Side-chain swaps in a minibinder for a DUF3617 protein

The starting design is a 70-residue, three-helix minibinder, modelled with its second helix lying along a methionine-rich surface of a DUF3617 domain-containing protein from Erythrobacteraceae.

Target: MRMKHVLSFTAPLAAALLLAGCGKSDEGPKTPEQAAAEASKMAKPEPGKYRSSVKVLEFDIPGMPAAQAEQMKGMMGGKDGQATEFCLSAEDANKGYEEMVKKSSQGNCTFEKFNVASNTLDAKMACDMGNGMKSDMTMNGTTSSTGSKIVMDINNTAPQIPGGKMHTKMEVTNERIGDCT

Starting design: QDFIKFFQKMRKVVPEFFPDLDEEEAEILTVILYFMVFEEFFRTHFFAGDDDPEEEFKKFLKKFKKFKKK

The predicted pose of the binder on its target:
Amino acid sequence: MRMKHVLSFTAPLAAALLLAGCGKSDEGPKTPEQAAAEASKMAKPEPGKYRSSVKVLEFDIPGMPAAQAEQMKGMMGGKDGQATEFCLSAEDANKGYEEMVKKSSQGNCTFEKFNVASNTLDAKMACDMGNGMKSDMTMNGTTSSTGSKIVMDINNTAPQIPGGKMHTKMEVTNERIGDCT
Amino acid sequence: QDFIKFFQKMRKVVPEFFPDLDEEEAEILTVILYFMVFEEFFRTHFFAGDDDPEEEFKKFLKKFKKFKKK
Repeated sequence: MRMKHVLSFTAPLAAALLLAGCGKSDEGPKTPEQAAAEASKMAKPEPGKYRSSVKVLEFDIPGMPAAQAEQMKGMMGGKDGQATEFCLSAEDANKGYEEMVKKSSQGNCTFEKFNVASNTLDAKMACDMGNGMKSDMTMNGTTSSTGSKIVMDINNTAPQIPGGKMHTKMEVTNERIGDCT
Repeated sequence: QDFIKFFQKMRKVVPEFFPDLDEEEAEILTVILYFMVFEEFFRTHFFAGDDDPEEEFKKFLKKFKKFKKK
């Protein structure tokens, strides 16, 4: 019965496929080299003039009076049309994202997750800034050679802050709007 | 290492901009502004490569002082 032998051989292959599907390496912490390699999958930005804008979705300092917290939220931007513009040189554009990720990993920050799939980014970074100050940040969104839209969710902790915590959630948009000349 | 040195600079500057704050209030404001500058730094300089957090801090202080006057 030749069909029985075919069924026996396909069962081991199915088990191997299930193991590969369950053990994705992109969910754990990244070494600096692994994070930079993943960042190289992102399309390099074109050189040019960019408009960077922000929408502040959430801003909370639970131990601070609400009027003061609202004043600080206003300083961060979060209205359309209050963007900053900057020039991305050909030199910096050519570096891509891998140099930026590598520098971040060598400082007081480490990437706990850094996944790139097609034009999407899913990253988590933890920074120890000394004096009990820490920052935990997630970055989720899309990138292309001419722009990005990233939601940053940032949780800061410090014993010096009333309530020990500060939370900022913002949507950051970068858009190439022309040449730098 | 650079963040620690930058934080110490901010602790000296904040009382000069806001002399009416007592020592505890100035420390609280310093830490909060430090985090806000850190967040702004990542937002605007993720692409640029060259960073000067002291310049960004001074820009933030000027903005904050304008808002407080209102």

The binder's F35, F38 and F42 rest against the target's M129, M133 and M137, among others, while its E39 hydrogen-bonds to the target's N156 and T168. Helix 3 leans on the target's M72 and M75. All structures and changes in binding here are computed, and none has been measured. Each mutant makes swaps in the running best binder and is compared with it.

1. What do F38->Y and F42->D, both in helix 2, do to the starting design?
Result: Binding is less likely, by the model, and no reliable placement emerges. F38 lay against the target's M129 and S135, and F42 against its M125 and M137. A hydroxyl and a charge may suit this oily surface poorly.

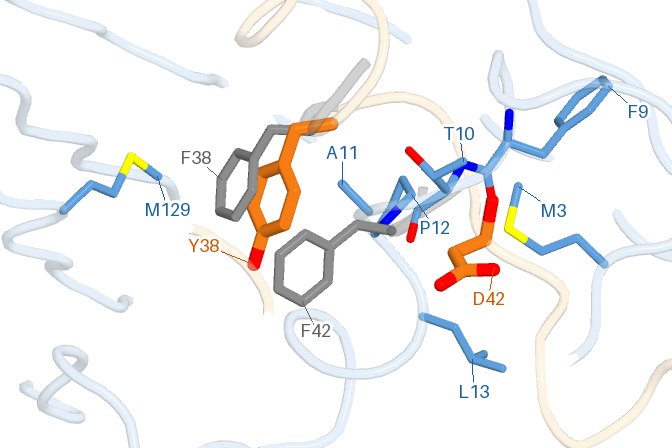
F38->Y and F42->D with target residues including F9, L13 and M129; close-ups show old side chains gray, new ones orange and the target blue. Here and below, any dashes link polar atoms that lie close in one sampled model; the discussion ignores those that don't recur across predictions.

2. How does T44->A, in helix 2, fare?
Result: The model finds this mutant more likely to bind, and it becomes the running best. Neither side chain steadily touches the target, but the binder shifts, bringing its F46 to the target's L121 and its F47 to the target's Y50 and S148. The benefit appears indirect, perhaps because alanine favors a helix.

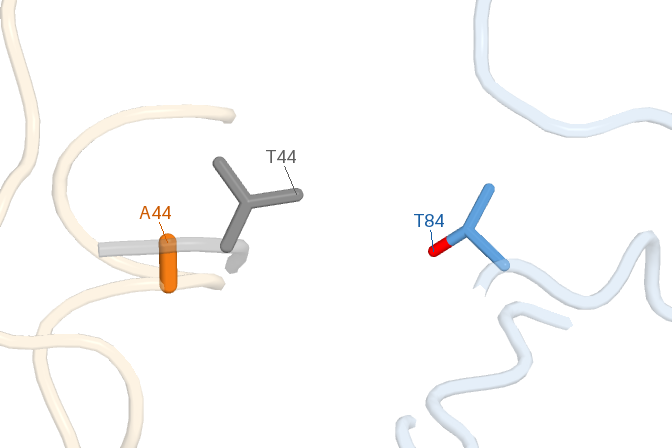
T44->A with the target's T84.

3. What follows from F38->Y with K63->N and F67->Y in helix 3?
Result: The predicted chance of binding falls. F38 touched the target's C127, M129, S135 and M137, whereas tyrosine keeps only M129. The helix 3 swaps lose a hydrogen bond to the backbone of the target's M75 and contact with its Q71. The binder shifts, and any of the swaps could be responsible.

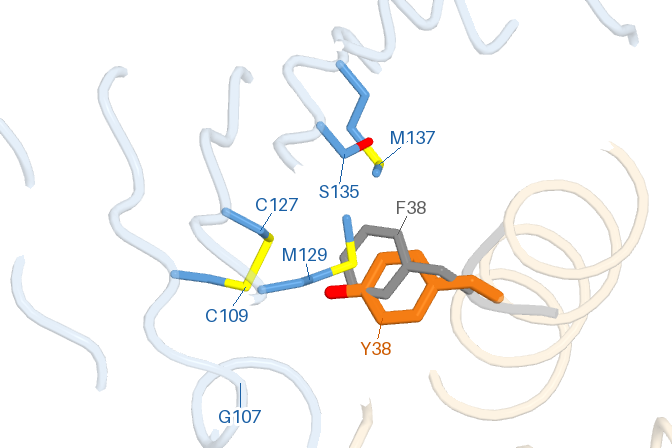
F38->Y with the target's C127, M129, S135 and M137.

4. What about F7->A in helix 1 with F42->Y?
Result: This pair is less likely to bind, by the model. Alanine cannot reach the target's N131 and M133 as F7 did. Y42 stays on the target's M125 and M137 but leaves S104, so either swap may contribute.

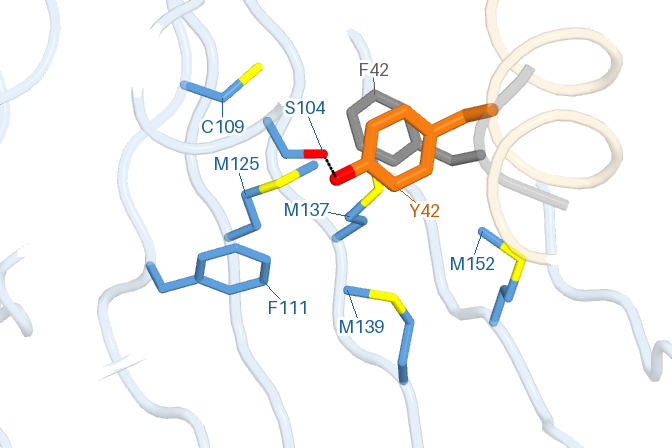
F42->Y with the target's S104, M125 and M137.

5. How do R43->T in helix 2 and F64->H in helix 3 compare?
Result: Binding becomes far less likely in the model, which cannot place the binder with confidence. R43 hydrogen-bonded to the target's S52 and stretched over its V54, M170 and V172, a reach threonine lacks. Histidine is also more polar than F64, which met the target's M72 and M75.

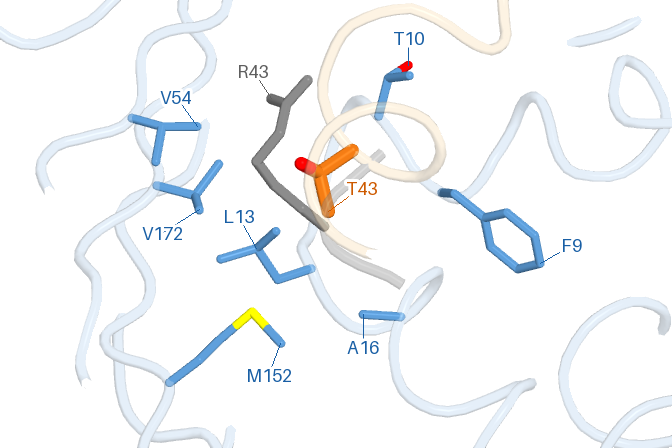
R43->T with target residues including V54, M152 and V172.

6. What happens with Y34->F and R43->H, both in helix 2?
Result: The model rates the mutant less likely to bind. In a shifted complex, H43 keeps only the target's V172 and loses the bond to S52, while F34 holds the target's M129 but not M133. Histidine may be too short to replace arginine.

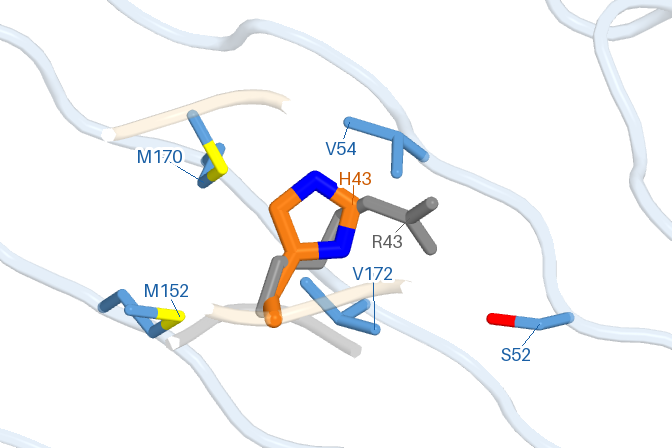
R43->H with the target's S52, V54, M170 and V172.

7. And Y34->F with H45->L in helix 2 and G49->E in the following loop?
Result: Binding is more likely, by the model, and all three swaps are kept. F34 retains the target's M129 and M133, so the hydroxyl seems dispensable. L45 stays beside the target's K103, and E49 reaches its F86, which glycine did not. No single swap can claim the gain.

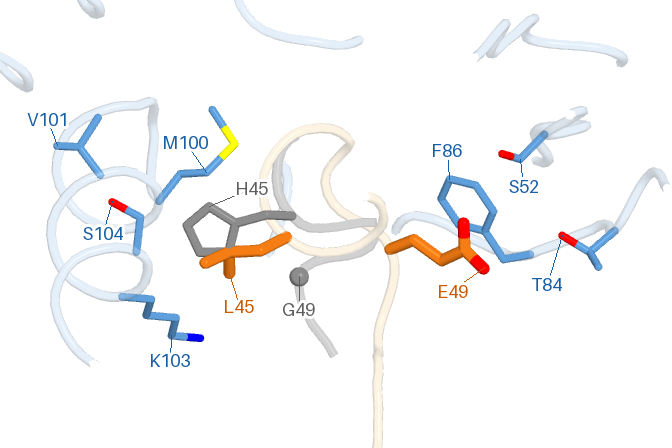
H45->L and G49->E with the target's F86, K103 and S104.

8. What is the effect of F7->N, E39->H in helix 2 and F64->K?
Result: The modelled likelihood of binding drops sharply, with no dependable placement. The swaps remove the glutamate bonded to the target's N156 and T168 and put polar groups where rings met its M133, M72 and M75. Each is a plausible cost.

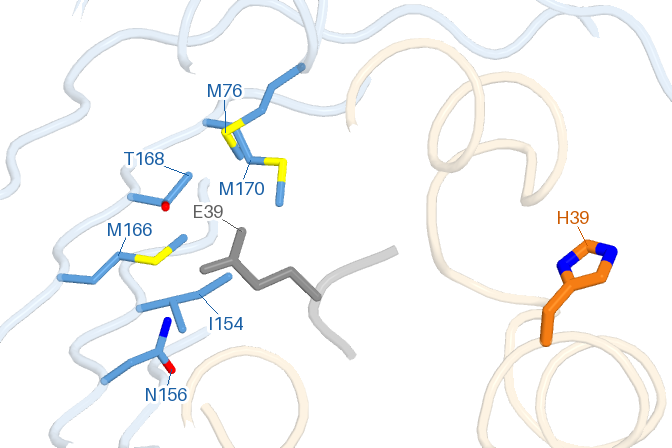
E39->H, laid onto the earlier design's pose, with the target's I154, N156 and T168.

9. How does I4->M, in helix 1, fare?
Result: The model sees about the same chance of binding, so the running best stands. Methionine touches the target's M129, as isoleucine did, and adds G130. Either nonpolar chain seems to serve.

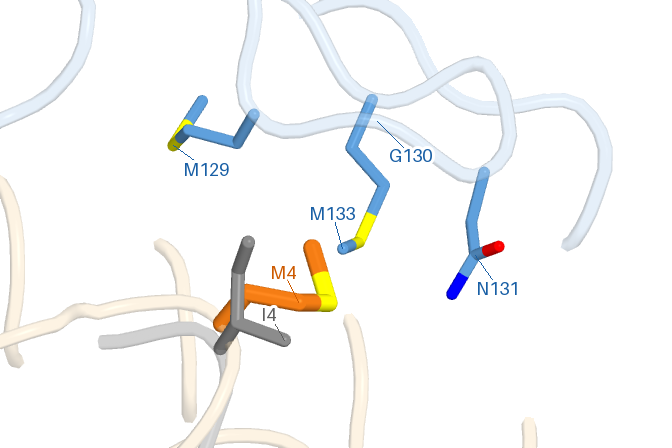
I4->M with the target's M129 and G130.

10. What do A48->L in the loop and F64->Y do?
Result: Together they make binding more likely, by the model, and enter the running best. Alanine only grazed the target's F86 and L88, while the larger leucine settles against its P45, G96 and Y97. Y64 keeps the target's M72 and M75 and adds a hydrogen bond to Q68. Either could help.

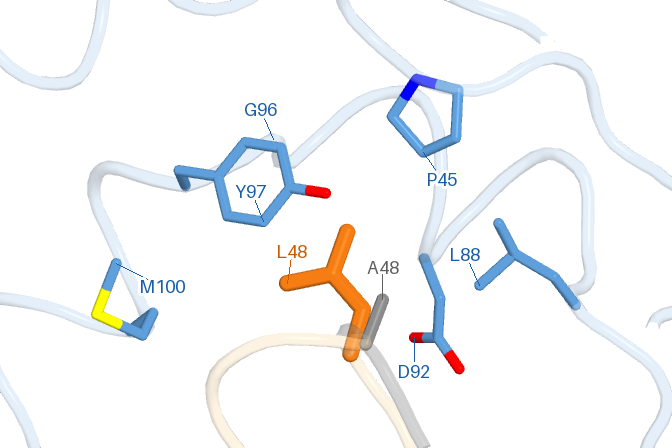
A48->L with the target's P45, G96 and Y97.

11. What comes of F7->D, E39->N and E49->D?
Result: This mutant is predicted to be far less likely to bind. The binder shifts, D7 loses the target's M133, and the shorter N39 no longer bonds to its N156 and T168. D49 trades the target's F86 for a salt bridge with K95, but sits near the like-charged D92.

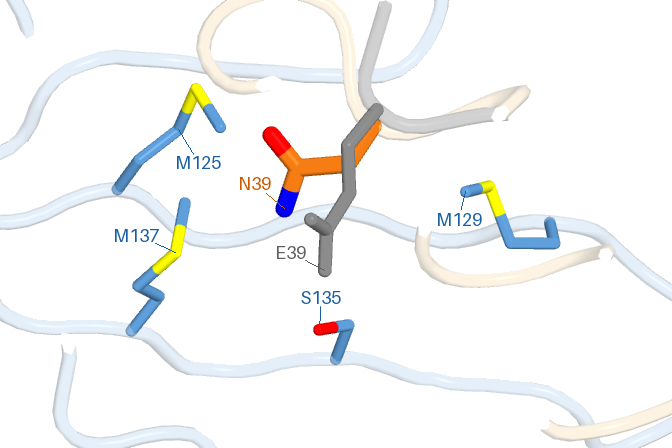
E39->N, with the old binder laid onto the new pose, beside the target's M125, S135 and M137.

12. What about F35->L and F46->S, both in helix 2?
Result: By the model, binding is much less likely, and the binder's position is uncertain. F35 filled a broad site including the target's M129, M133, I161 and M166, while F46 met its M100, F111 and M139. The smaller replacements probably leave nonpolar surface uncovered.

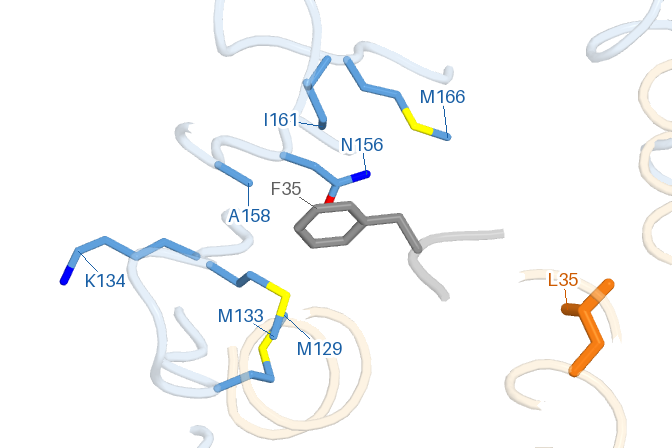
F35->L, laid onto the earlier design's pose, with the target's M129, M133, I161 and M166.

13. How does F46->I fare alongside K59->E and Y64->F in helix 3?
Result: Predicted binding is about as likely as before, and the swaps are not kept. I46 finds different nonpolar partners, the target's I150 and M152. Position 59 has no steady contact either way, and F64 gives up the bond to the target's Q68. Gains and losses may cancel.

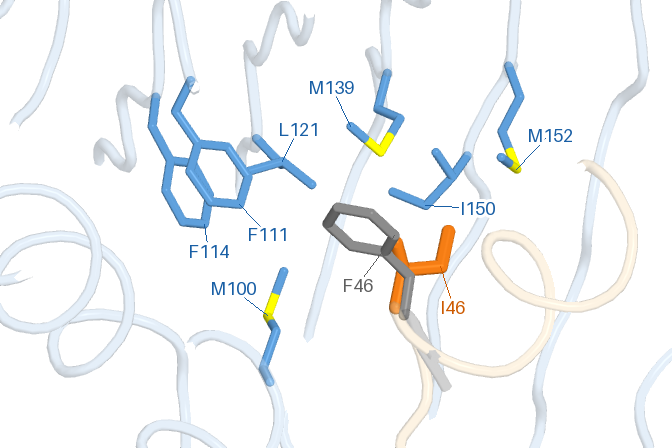
F46->I with the target's M100, F111, I150 and M152.

14. What does I28->Q do in helix 2?
Result: The likelihood of binding hardly moves in the model, and I28 stays. Glutamine rests on the target's P162 just as isoleucine does, suggesting that this spot tolerates a polar group.

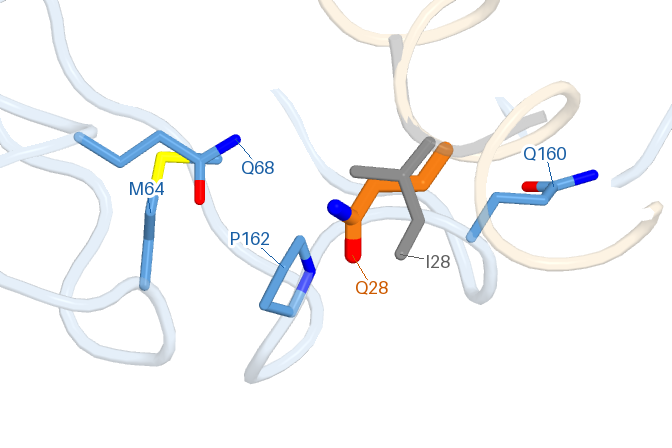
I28->Q with the target's Q160 and P162.

15. What follows from F47->L, at the end of helix 2, with F67->A?
Result: The model makes binding far less likely. F47 touched the target's S148, I150, V172 and N174, but leucine only brushes its M100 and N174 as the binder shifts. A67 loses the target's Q71 and M75. The damage cannot be assigned to one site.

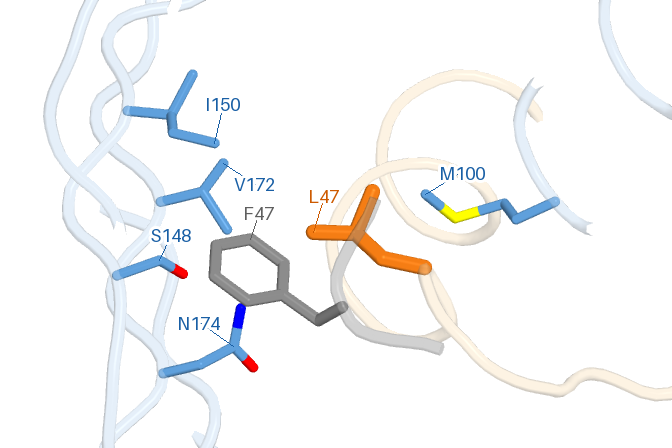
F47->L with the target's M100, I150, V172 and N174.

16. How do F34->L and F42->Y compare with the running best?
Result: They leave the design less likely to bind, by the model. L34 loses the target's M129 and scarcely reaches M133. Y42 gains a hydrogen bond to the backbone of the target's S104 but leaves C109. The new bond apparently does not make up for the lost packing.

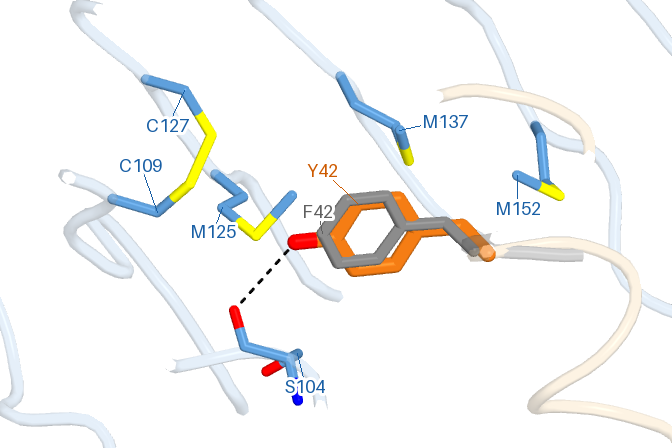
F42->Y with the target's S104, C109, M125 and M137.

17. What happens with E39->R and F46->H?
Result: The computed chance of binding falls steeply. The binder sits differently, with R39 against the target's M129 instead of bonded to N156 and T168, and H46 without a steady partner. Arginine cannot accept hydrogen bonds as glutamate does, and histidine may be too polar for its site.

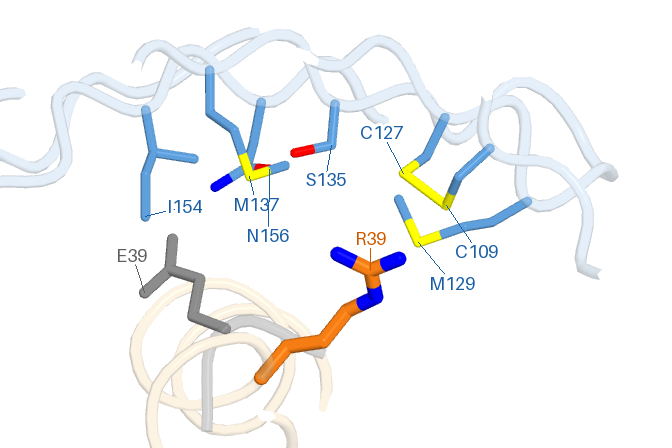
E39->R with the target's M129, I154 and N156.

18. What do F46->I and F47->N do together?
Result: The mutant is more likely to bind, by the model, and becomes the running best. I46 meets the target's M100, I150 and V172, the latter two previously touched by F47. N47 lies against the target's N174 and hydrogen-bonds to it through its own backbone. The binder's E49 replaces R43 in bonding to the target's S52. The neighboring swaps may complement each other, though neither is tested alone.

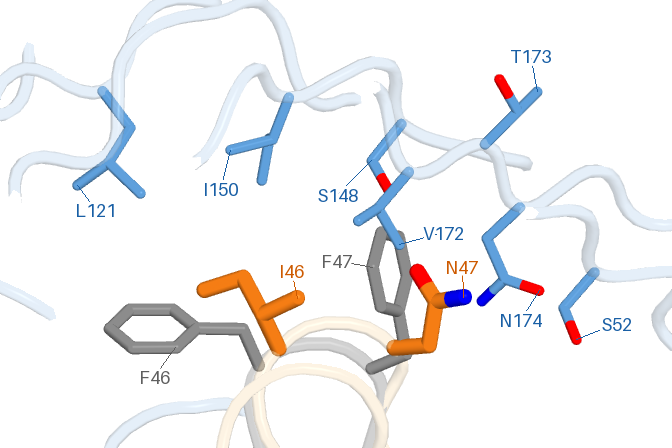
F46->I and F47->N with the target's S52, I150, V172 and N174.

The best design overall carries Y34->F, T44->A, H45->L, F46->I, F47->N, A48->L, G49->E and F64->Y. By the model, it is far more likely to bind than the start, and its interface is confidently predicted.

Final design: QDFIKFFQKMRKVVPEFFPDLDEEEAEILTVILFFMVFEEFFRALINLEDDDPEEEFKKFLKKYKKFKKK

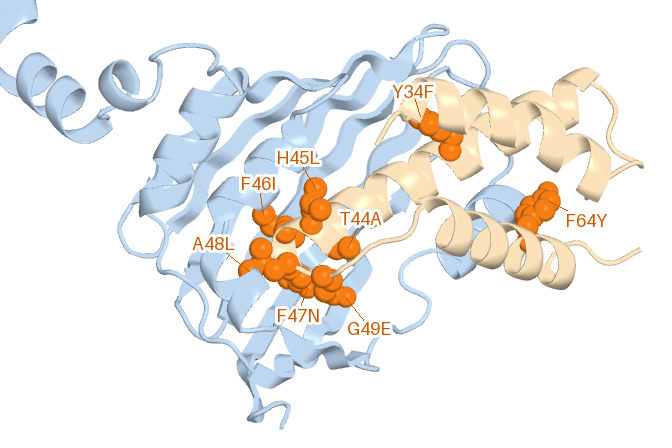
The whole final complex, with the target pale blue, the binder pale orange and side chains that differ from the start as orange spheres.

What does this target want from a binder? Most swaps came in groups, so the preferences are inferred. The predictions favor phenylalanines at binder positions 7, 34, 35, 38 and 42, covering the methionine-rich surface around the target's M125, M129, M133 and M137. They favor glutamate at 39 for the target's N156 and T168, and the long arginine at 43 across its V54 and V172.

Around the end of helix 2, they favor alanine at 44, nonpolar side chains at 45, 46 and 48, asparagine at 47 when paired with I46, and glutamate at 49. On helix 3, aromatic rings at 64 and 67 suit the target's M75 and its neighbors. Binder positions 4 and 28 appear tolerant.

The predictions argue against replacing E39, shortening R43, putting tyrosine at 38 or 42, and placing small or polar side chains at 7, 35 or 46, or histidine or lysine at 64.